Student: A lone tyrosine is the only aromatic residue at this site on glutaredoxin, from the Terrabacteria group. What does the surface around it want from a nanobody?

Target sequence: MKLELFYKESCPYCQKVLRFMEMNKIDDVELKDIVANPEFRDTLVEVGGKGQVPCLFIDSKPMYESMDIIKFLKERLN

Starting nanobody: QVQLQESGGGLVQAGGSLRLSCAASGNLFSFLRVGWYRQAPGKEREFVAAIQRNGNTDYADSVKGRFTISRDNAKNTVYLQMNSLKPEDTAVYYCASGFRLYWGQGTQVTVSS

Predicted starting complex, target first:
């Protein structure tokens, strides 16, 4: 399973997901900063369907909304 | 609160090299991402390079192939190796963690032509 989180540092909802990952030692998610790398924003719009962040790609399928993303990541913890 | 301290800056001729270090009062390994940023006079602070806890690295286009970010977990230190320096690399370089929540005081890099 390939996990990619599209985010920007200035977004409070993105910060919520990132801090959850930091505190829970979640290291198997690729981080895609859409401000630092504009091509990631292009991918987010093209594949995800909209430029909204945070967005977690799960095998290239988008999951929007920080609460849903956190719930998904939380269920993967043992 | 985590305190970050940069070192290794200085004056260097164009084409030269410097290695910057970032040390922390707390465990740098606990941060998901540690990054280097720089600010030249009259310009906004800009991203330079970052290293994730899993070892993945990211670089601004302007430094790719010239700068290398790395870390030494045993020394609790992140490094920025800067090669082939240009006058436009002149700036104050900052280490940051917590997605820019914690910043060091900065270290001056001056590249003369």
């Amino acid at each position: 399973m390939k996990l990619e989180l599209f985010y920007k540092e200035s977004c409070p909802y993105c910060q919520k997901v990132l801090r959850f990952m930091e505190m829970n030692k979640i290291d198997d998610v690729e981080l895609k900063d859409i401000v630092a790398n504009p091509e990631f924003r292009d991918t987010l719009v093209e594949v995800g369907g909209k430029g909204q962040v945070p967005c977690l790609f799960i095998d290239s399928k988008p999951m929007y909304e920080s609460m849903d993303i956190i719930k998904f990541l939380k269920e993967r913890l043992n | 609160q985590v305190q970050l301290q940069e070192s290794g800056g200085g004056l260097v001729q164009a084409g030269g090299s410097l290695r910057l270090s970032c040390a922390a009062s707390g465990n740098l390994f606990s941060f998901l991402r540690v990054g280097w940023y720089r600010q030249a006079p009259g310009k906004e602070r800009e991203f330079v390079a970052a290293i994730q806890r899993n070892g993945n690295t990211d670089y601004a286009d302007s430094v790719k192939g010239r700068f290398t970010i790395s870390r030494d977990n045993a020394k609790n230190t992140v490094y920025l190796q800067m090669n082939s320096l240009k006058p436009e690399d002149t700036a104050v370089y900052y280490c940051a963690s917590g997605f820019r929540l914690y910043w060091g005081q900065g270290t001056q890099v001056t590249v003369s032509s």

Tutor: All the structures and binding outcomes here are computed predictions, not measurements. Numbering is sequential along each chain, with no antibody scheme. Substitutions are always in the binder, and each design is compared with the best so far, its parent.

Student: Does Phe99 to Leu with Leu101 to Asp, both in CDR3, enhance affinity?

Tutor: No, predicted affinity is diminished. Binder Phe99 rests against target Tyr7, Leu18 and Leu31, while binder Leu101 only grazes target Arg19. The variant has no reliable pose. A smaller side chain may cover that hydrophobic patch less well, but either substitution could be responsible.

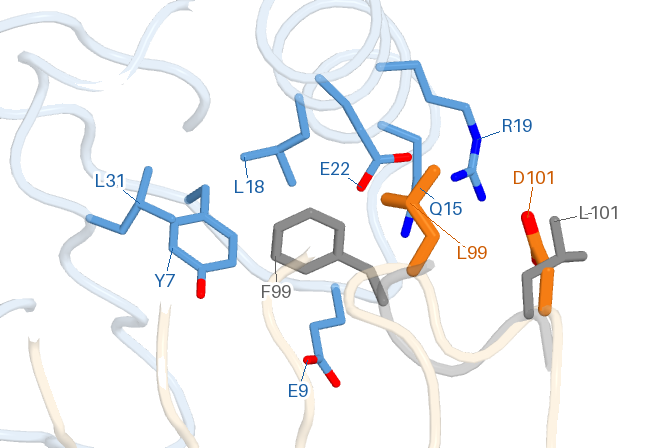
Phe99 to Leu and Leu101 to Asp overlaid on the parent's pose, with old side chains gray, new ones orange and target residues, including Tyr7, Leu18 and Arg19, blue. Each close-up shows one of several predicted models, with close polar atoms joined by dashes; some don't hold up in repeat predictions, and the text doesn't count them.

Student: Does Tyr59 to Ile in CDR2, with Phe99 to Leu, impair binding?

Tutor: Yes, predicted binding is severely impaired. Binder Tyr59 has no lasting contact to lose, and the pose is again uncertain. Suspicion falls on the shared loss of the Phe99 ring, at least in this version of the loop.

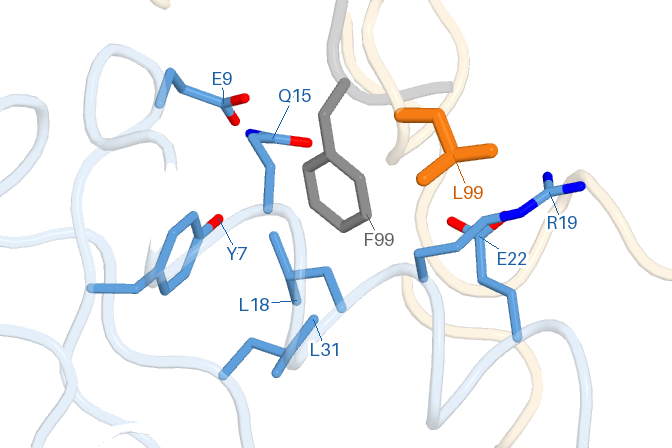
Phe99 to Leu beside target Tyr7, Leu18 and Leu31.

Student: True or false: Ser30 to Asp in CDR1, with Leu101 to Asp, would outperform the parent.

Tutor: True, it is predicted to, and both carry forward. Binder Asp101 turns a glancing contact with target Arg19 into a salt bridge, the likely source of the gain, since position 30 still just brushes target Glu22. Elsewhere, binder Gln52 gains hydrogen bonds to the backbone of target Val29 and Leu31, while binder Gly98 loses its bond to Arg19.

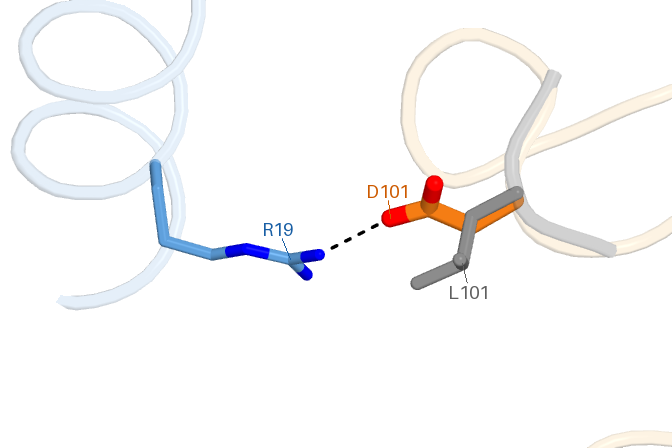
Leu101 to Asp beside target Arg19.

Student: Is Arg53 to Asn in CDR2, with Phe99 to Ser, harmful or helpful?

Tutor: Very harmful, by prediction. Binder Arg53 pairs with target Asp27 and hydrogen-bonds to the backbone of target Met21 and Glu22. Asparagine lacks its charge, and serine lacks phenylalanine's hydrophobic bulk. No dependable pose emerges, and the two effects cannot be separated.

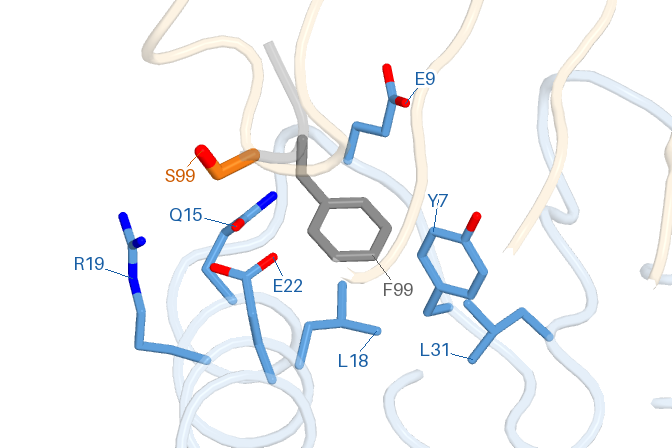
Phe99 to Ser overlaid on the parent's pose, near target Tyr7, Leu18 and Leu31.

Student: Does Asp30 to Glu with Arg33 to Gly, both in CDR1, enhance affinity?

Tutor: No, modelled affinity drops sharply. Binder Arg33 hydrogen-bonds to target Tyr7 and forms a salt bridge with target Glu9. Glycine has no side chain for either job, which probably matters more than lengthening Asp30, though the new pose is unresolved.

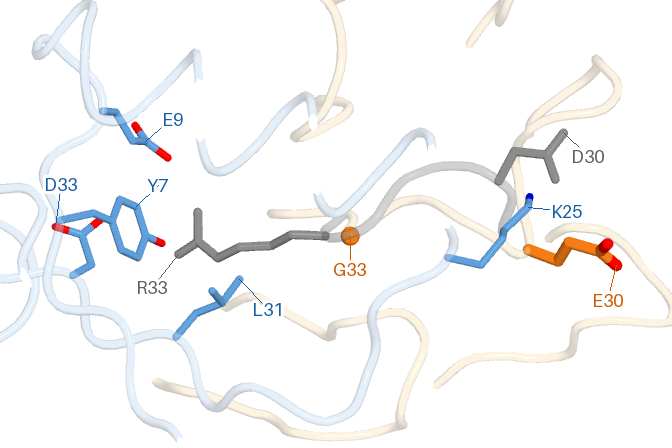
Arg33 to Gly and Asp30 to Glu overlaid on the parent's pose, near target Tyr7, Glu9 and Lys25.

Student: Does combining Tyr59 to Ile, Phe99 to Leu and Arg100 to Gly impair binding?

Tutor: No, it improves predicted binding and becomes the parent. Binder Leu99 gives up target Tyr7 and Leu31 to lie along the target helix at Leu18, Arg19 and Glu22, its backbone bonding to Arg19. Binder Leu32 now reaches Leu18 too. Gly100 forfeits a salt bridge to target Glu9, and position 59 still skims target Asn37.

The first two substitutions fared badly together before. Glycine may let CDR3 bend to seat the leucine, although the inherited Asp30 and Asp101 also differ from that attempt.

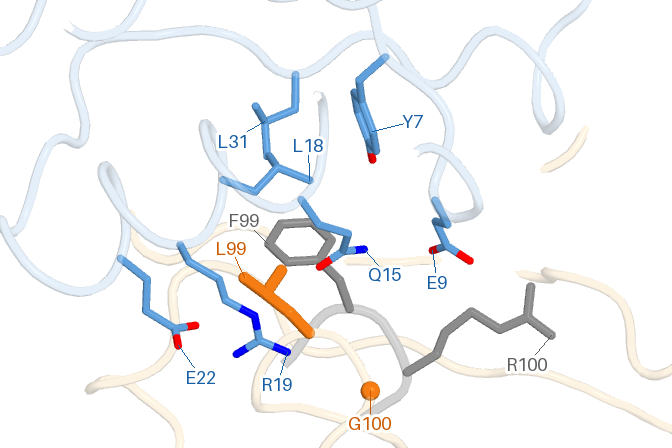
Phe99 to Leu and Arg100 to Gly near target Glu9, Leu18, Arg19 and Glu22.

Student: True or false: Leu32 to Tyr in CDR1, with Leu99 to Ile, would outperform this parent.

Tutor: False, it is expected to fall far short. Binder Leu32 nestles among target Leu18, Met21, Glu22 and Leu31. Tyrosine may be too bulky there, and isoleucine's branch near the backbone may fit the helix poorly, but no trustworthy pose confirms either idea.

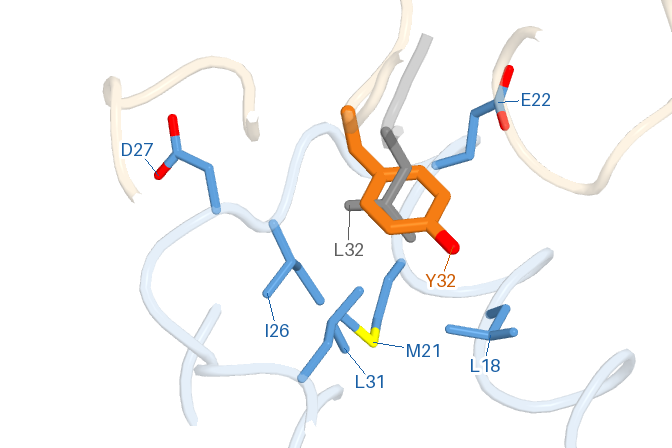
Leu32 to Tyr among target Leu18, Met21, Glu22 and Leu31.

Student: Is Asn56 to His in CDR2, with Leu99 to Asn, harmful or helpful?

Tutor: Very harmful to the modelled complex. Binder Asn99 loses the helix packing and makes only a backbone hydrogen bond to target Gln15. His56 loses just a faint touch on target Glu30, so the missing hydrophobic contact is the likelier cause.

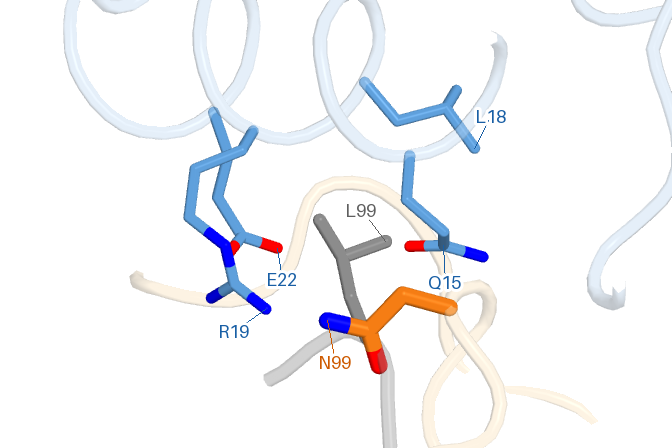
Leu99 to Asn near target Gln15, Leu18, Arg19 and Glu22.

Student: Do Leu32 to His, Gln52 to Met and Asn54 to Lys together enhance affinity?

Tutor: No, predicted affinity is greatly diminished. In CDR2, Gln52 hydrogen-bonds to the target backbone at Val29 and Leu31, and Asn54 does so at Asp27. Replacing both amides puts those bonds at risk, while histidine brings polarity to a hydrophobic spot. Without a settled pose, none can be singled out.

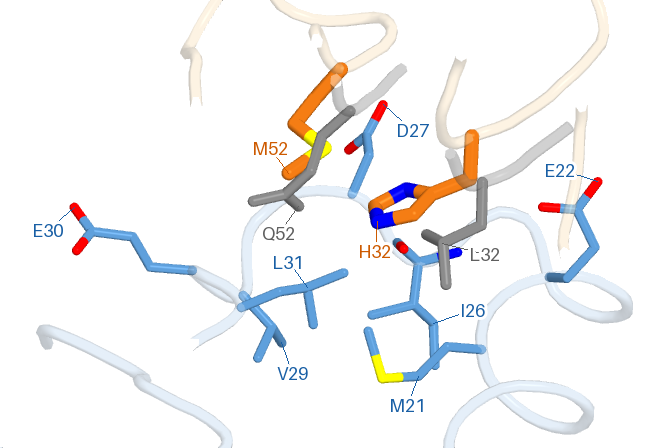
Leu32 to His and Gln52 to Met near target Met21, Val29 and Leu31.

Student: Does Arg33 to Phe with Leu99 to Pro impair binding?

Tutor: Yes, heavily, in the prediction. Phenylalanine cannot keep binder Arg33's salt bridges to target Glu9 and Asp33, and proline may distort CDR3 where it meets the helix. Both are inferences, as the variant cannot be placed reliably.

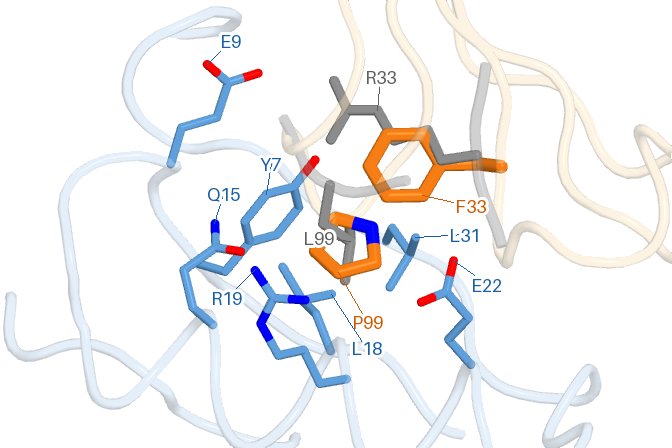
Leu99 to Pro and Arg33 to Phe near target Tyr7, Glu9 and Leu18.

Student: True or false: Arg53 to Asn with Asp58 to Glu, both in CDR2, would outperform the parent.

Tutor: False, they are predicted to roughly tie, so the parent stays. Binder Asn53 loses the salt bridge to target Asp27 but still lies against it, and bonds to target Ile26's backbone. Glu58 trades a hydrogen bond to target Asn37 for contacts with target Tyr7, Leu31 and the Asp33 backbone. Gains and losses may cancel.

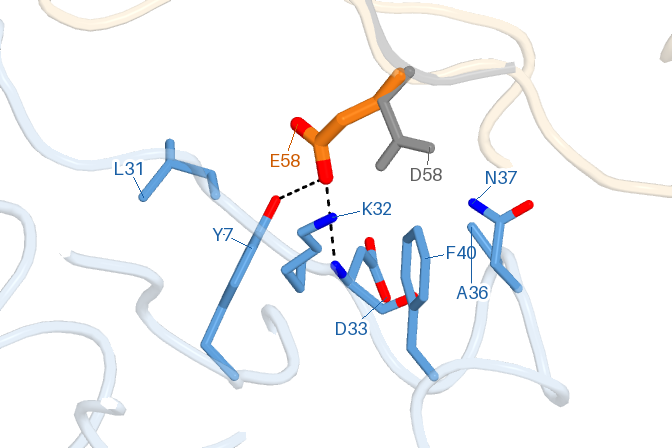
Asp58 to Glu near target Tyr7, Leu31, Asp33 and Asn37.

Student: Is Asp58 to Glu with Leu99 to Phe harmful or helpful?

Tutor: Harmful, as modelled. Restored binder Phe99 packs against target Leu18 alone, without regaining its original partners, and Glu58 keeps a negative charge near target Asp33. The preferred side chain at 99 seems to depend on the surrounding loop.

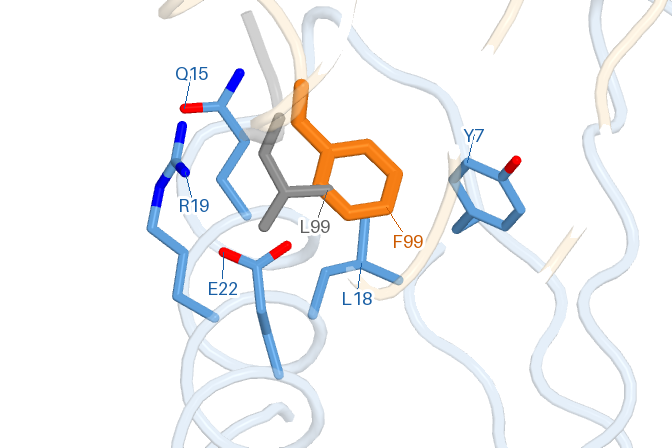
Leu99 to Phe near target Tyr7, Leu18 and Arg19.

Student: Does Leu28 to Ile in CDR1, with Asp58 to Tyr, enhance affinity?

Tutor: Yes, predicted affinity is enhanced, and this is the new parent. Binder Tyr58 packs against target Leu31 and hydrogen-bonds to its backbone, and the like-charge pairing with target Asp33 is gone. Position 58 releases target Asn37, which binder Asp61 picks up. Neither residue at 28 makes steady contact, so tyrosine probably drives the gain, though it is not tested alone.

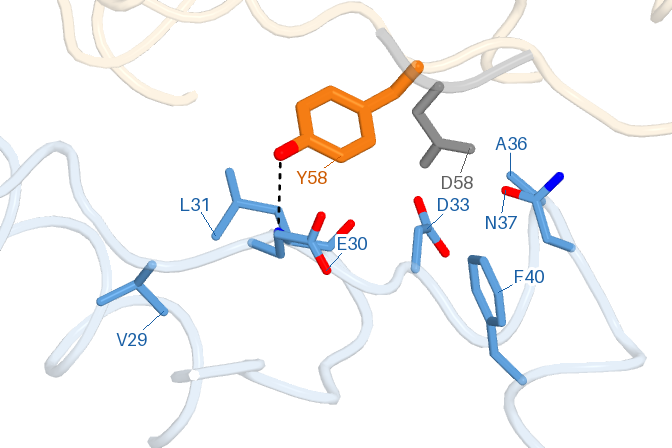
Asp58 to Tyr near target Leu31, Asp33 and Asn37.

Student: Do Phe31 to His in CDR1, and Gly98 to Asn and Leu99 to Ile in CDR3, impair binding?

Tutor: Yes, computed binding is far weaker. Binder Phe31 and Gly98 only brush the target helix, whereas Leu99 packs against it. Crowding or reshaping CDR3 could disturb that fit, but the pose is too uncertain to tell.

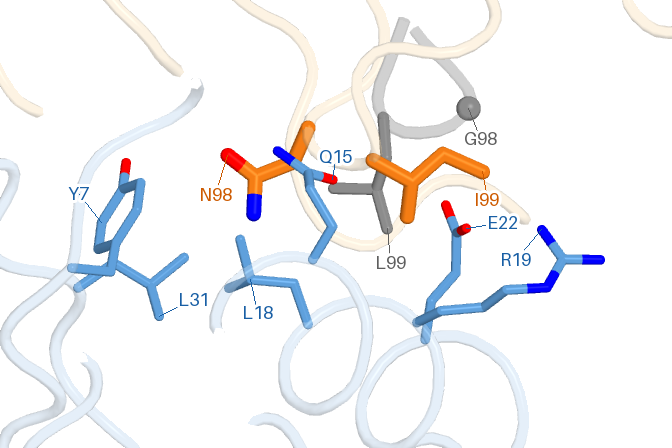
Leu99 to Ile and Gly98 to Asn near target Leu18, Arg19 and Glu22.

Student: True or false: Phe31 to Met with Gly98 to Asn would outperform the parent.

Tutor: False, it is predicted to do far worse. Both positions remain marginal contacts, which explains little. Farther off, binder Asp61 loses hydrogen bonds to target Ala36 and Asn37, suggesting that the whole nanobody shifts.

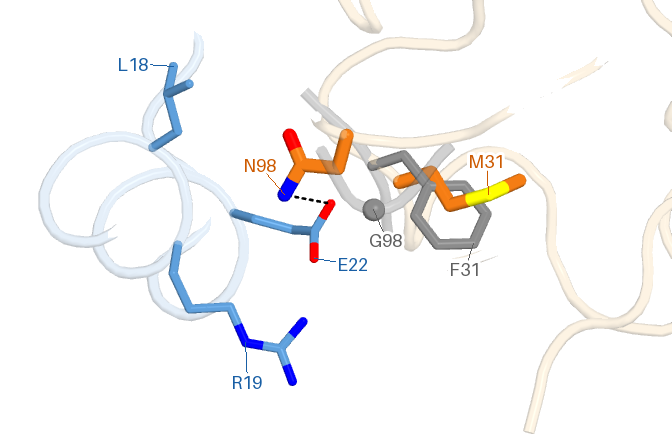
Gly98 to Asn and Phe31 to Met near target Leu18, Arg19 and Glu22, with the parent overlaid on the new pose.

Student: Is Gly98 to Asn with Asp101 to Glu harmful or helpful?

Tutor: Harmful, by prediction. Binder Asn98 gains a hydrogen bond to target Glu22, but Glu101 loses the salt bridge to target Arg19 and sits near the negative Glu22 instead. Keeping a charge may not suffice when a longer side chain moves it.

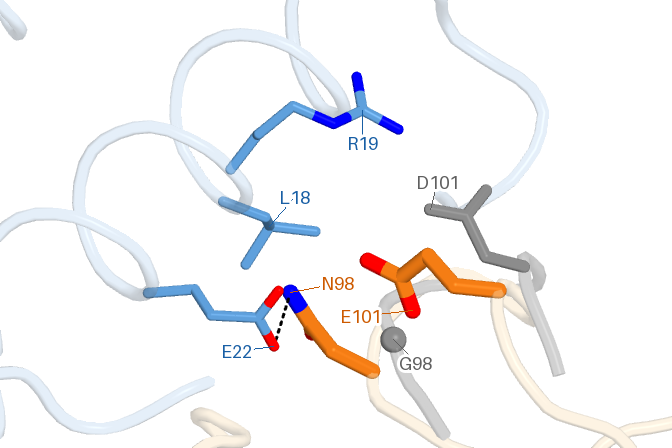
Gly98 to Asn and Asp101 to Glu near target Arg19 and Glu22.

Student: Does Phe31 to Met with Leu99 to Ile enhance affinity?

Tutor: No, expected affinity is much lower. Binder Ile99 keeps target Leu18 and makes a backbone bond to target Gln15, but no longer packs against target Arg19 or Glu22. Binder Asp61 again loses its hydrogen bonds, so Met31, common to both cases, may share the blame despite hardly touching the target.

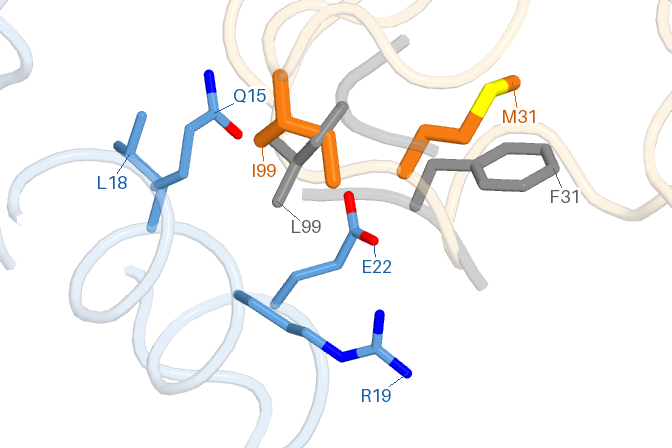
Leu99 to Ile and Phe31 to Met near target Gln15, Leu18 and Glu22.

Student: Do Asn56 to Asp, Leu99 to Glu and Asp101 to Leu impair binding?

Tutor: Yes, predicted binding suffers greatly. No credible pose results, but binder Leu101 cannot form the salt bridge to target Arg19, and Glu99 would bring a negative charge beside target Leu18 and Glu22. Asp56 might also repel target Glu30.

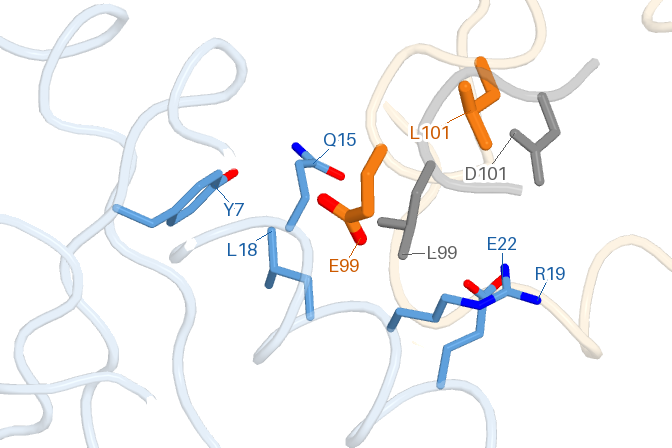
Leu99 to Glu and Asp101 to Leu near target Leu18, Arg19 and Glu22.

Student: True or false: Asp30 to Lys with Arg33 to Asn would outperform the parent.

Tutor: False, it is predicted to trail far behind. Short, neutral asparagine probably cannot replace binder Arg33 against target Tyr7 and Glu9. The pose is undetermined, and the charge reversal at 30 may contribute.

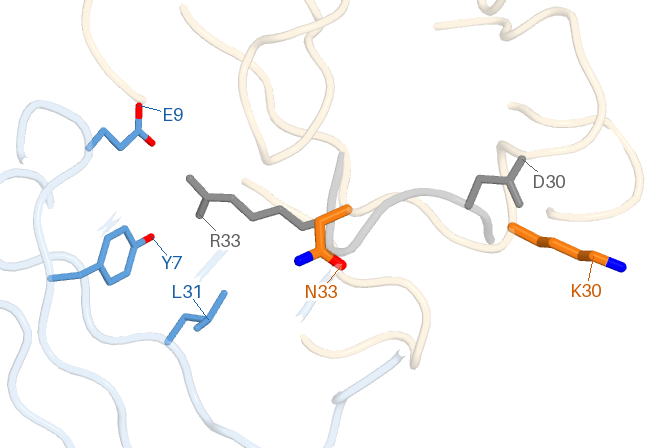
Arg33 to Asn and Asp30 to Lys overlaid on the parent's pose, near target Tyr7, Glu9 and Leu31.

Student: Which design is best overall?

Tutor: The one carrying Leu28 to Ile, Ser30 to Asp, Asp58 to Tyr, Tyr59 to Ile, Phe99 to Leu, Arg100 to Gly and Leu101 to Asp. It is predicted to bind far better than the start, with a confidently modelled interface.

Final sequence: QVQLQESGGGLVQAGGSLRLSCAASGNIFDFLRVGWYRQAPGKEREFVAAIQRNGNTYIADSVKGRFTISRDNAKNTVYLQMNSLKPEDTAVYYCASGLGDYWGQGTQVTVSS

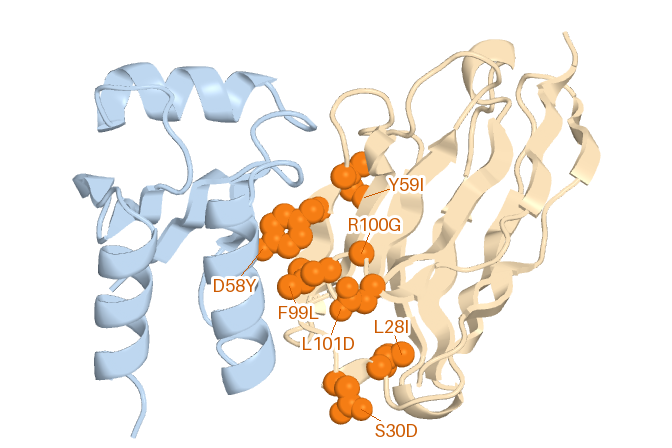
The final complex, with the target pale blue, the binder pale orange and side chains changed from the start as orange spheres.

Student: So what does this target want from a binder?

Tutor: The predictions favor leucines at binder positions 32 and 99 against the target helix around Leu18, with Gly100 accompanying Leu99. They favor matched charges, with binder Arg33 at target Glu9 and the short Asp101 at target Arg19. In CDR2, they favor hydrogen bonding to the target backbone from positions 52 to 54, and a neutral tyrosine at 58 against target Leu31.

They disfavor designs that remove Arg33, put rings at 32, place polar residues, proline or isoleucine at 99, or replace Phe31 or Gly98. Because the substitutions come in combinations, each of those warnings is an inference.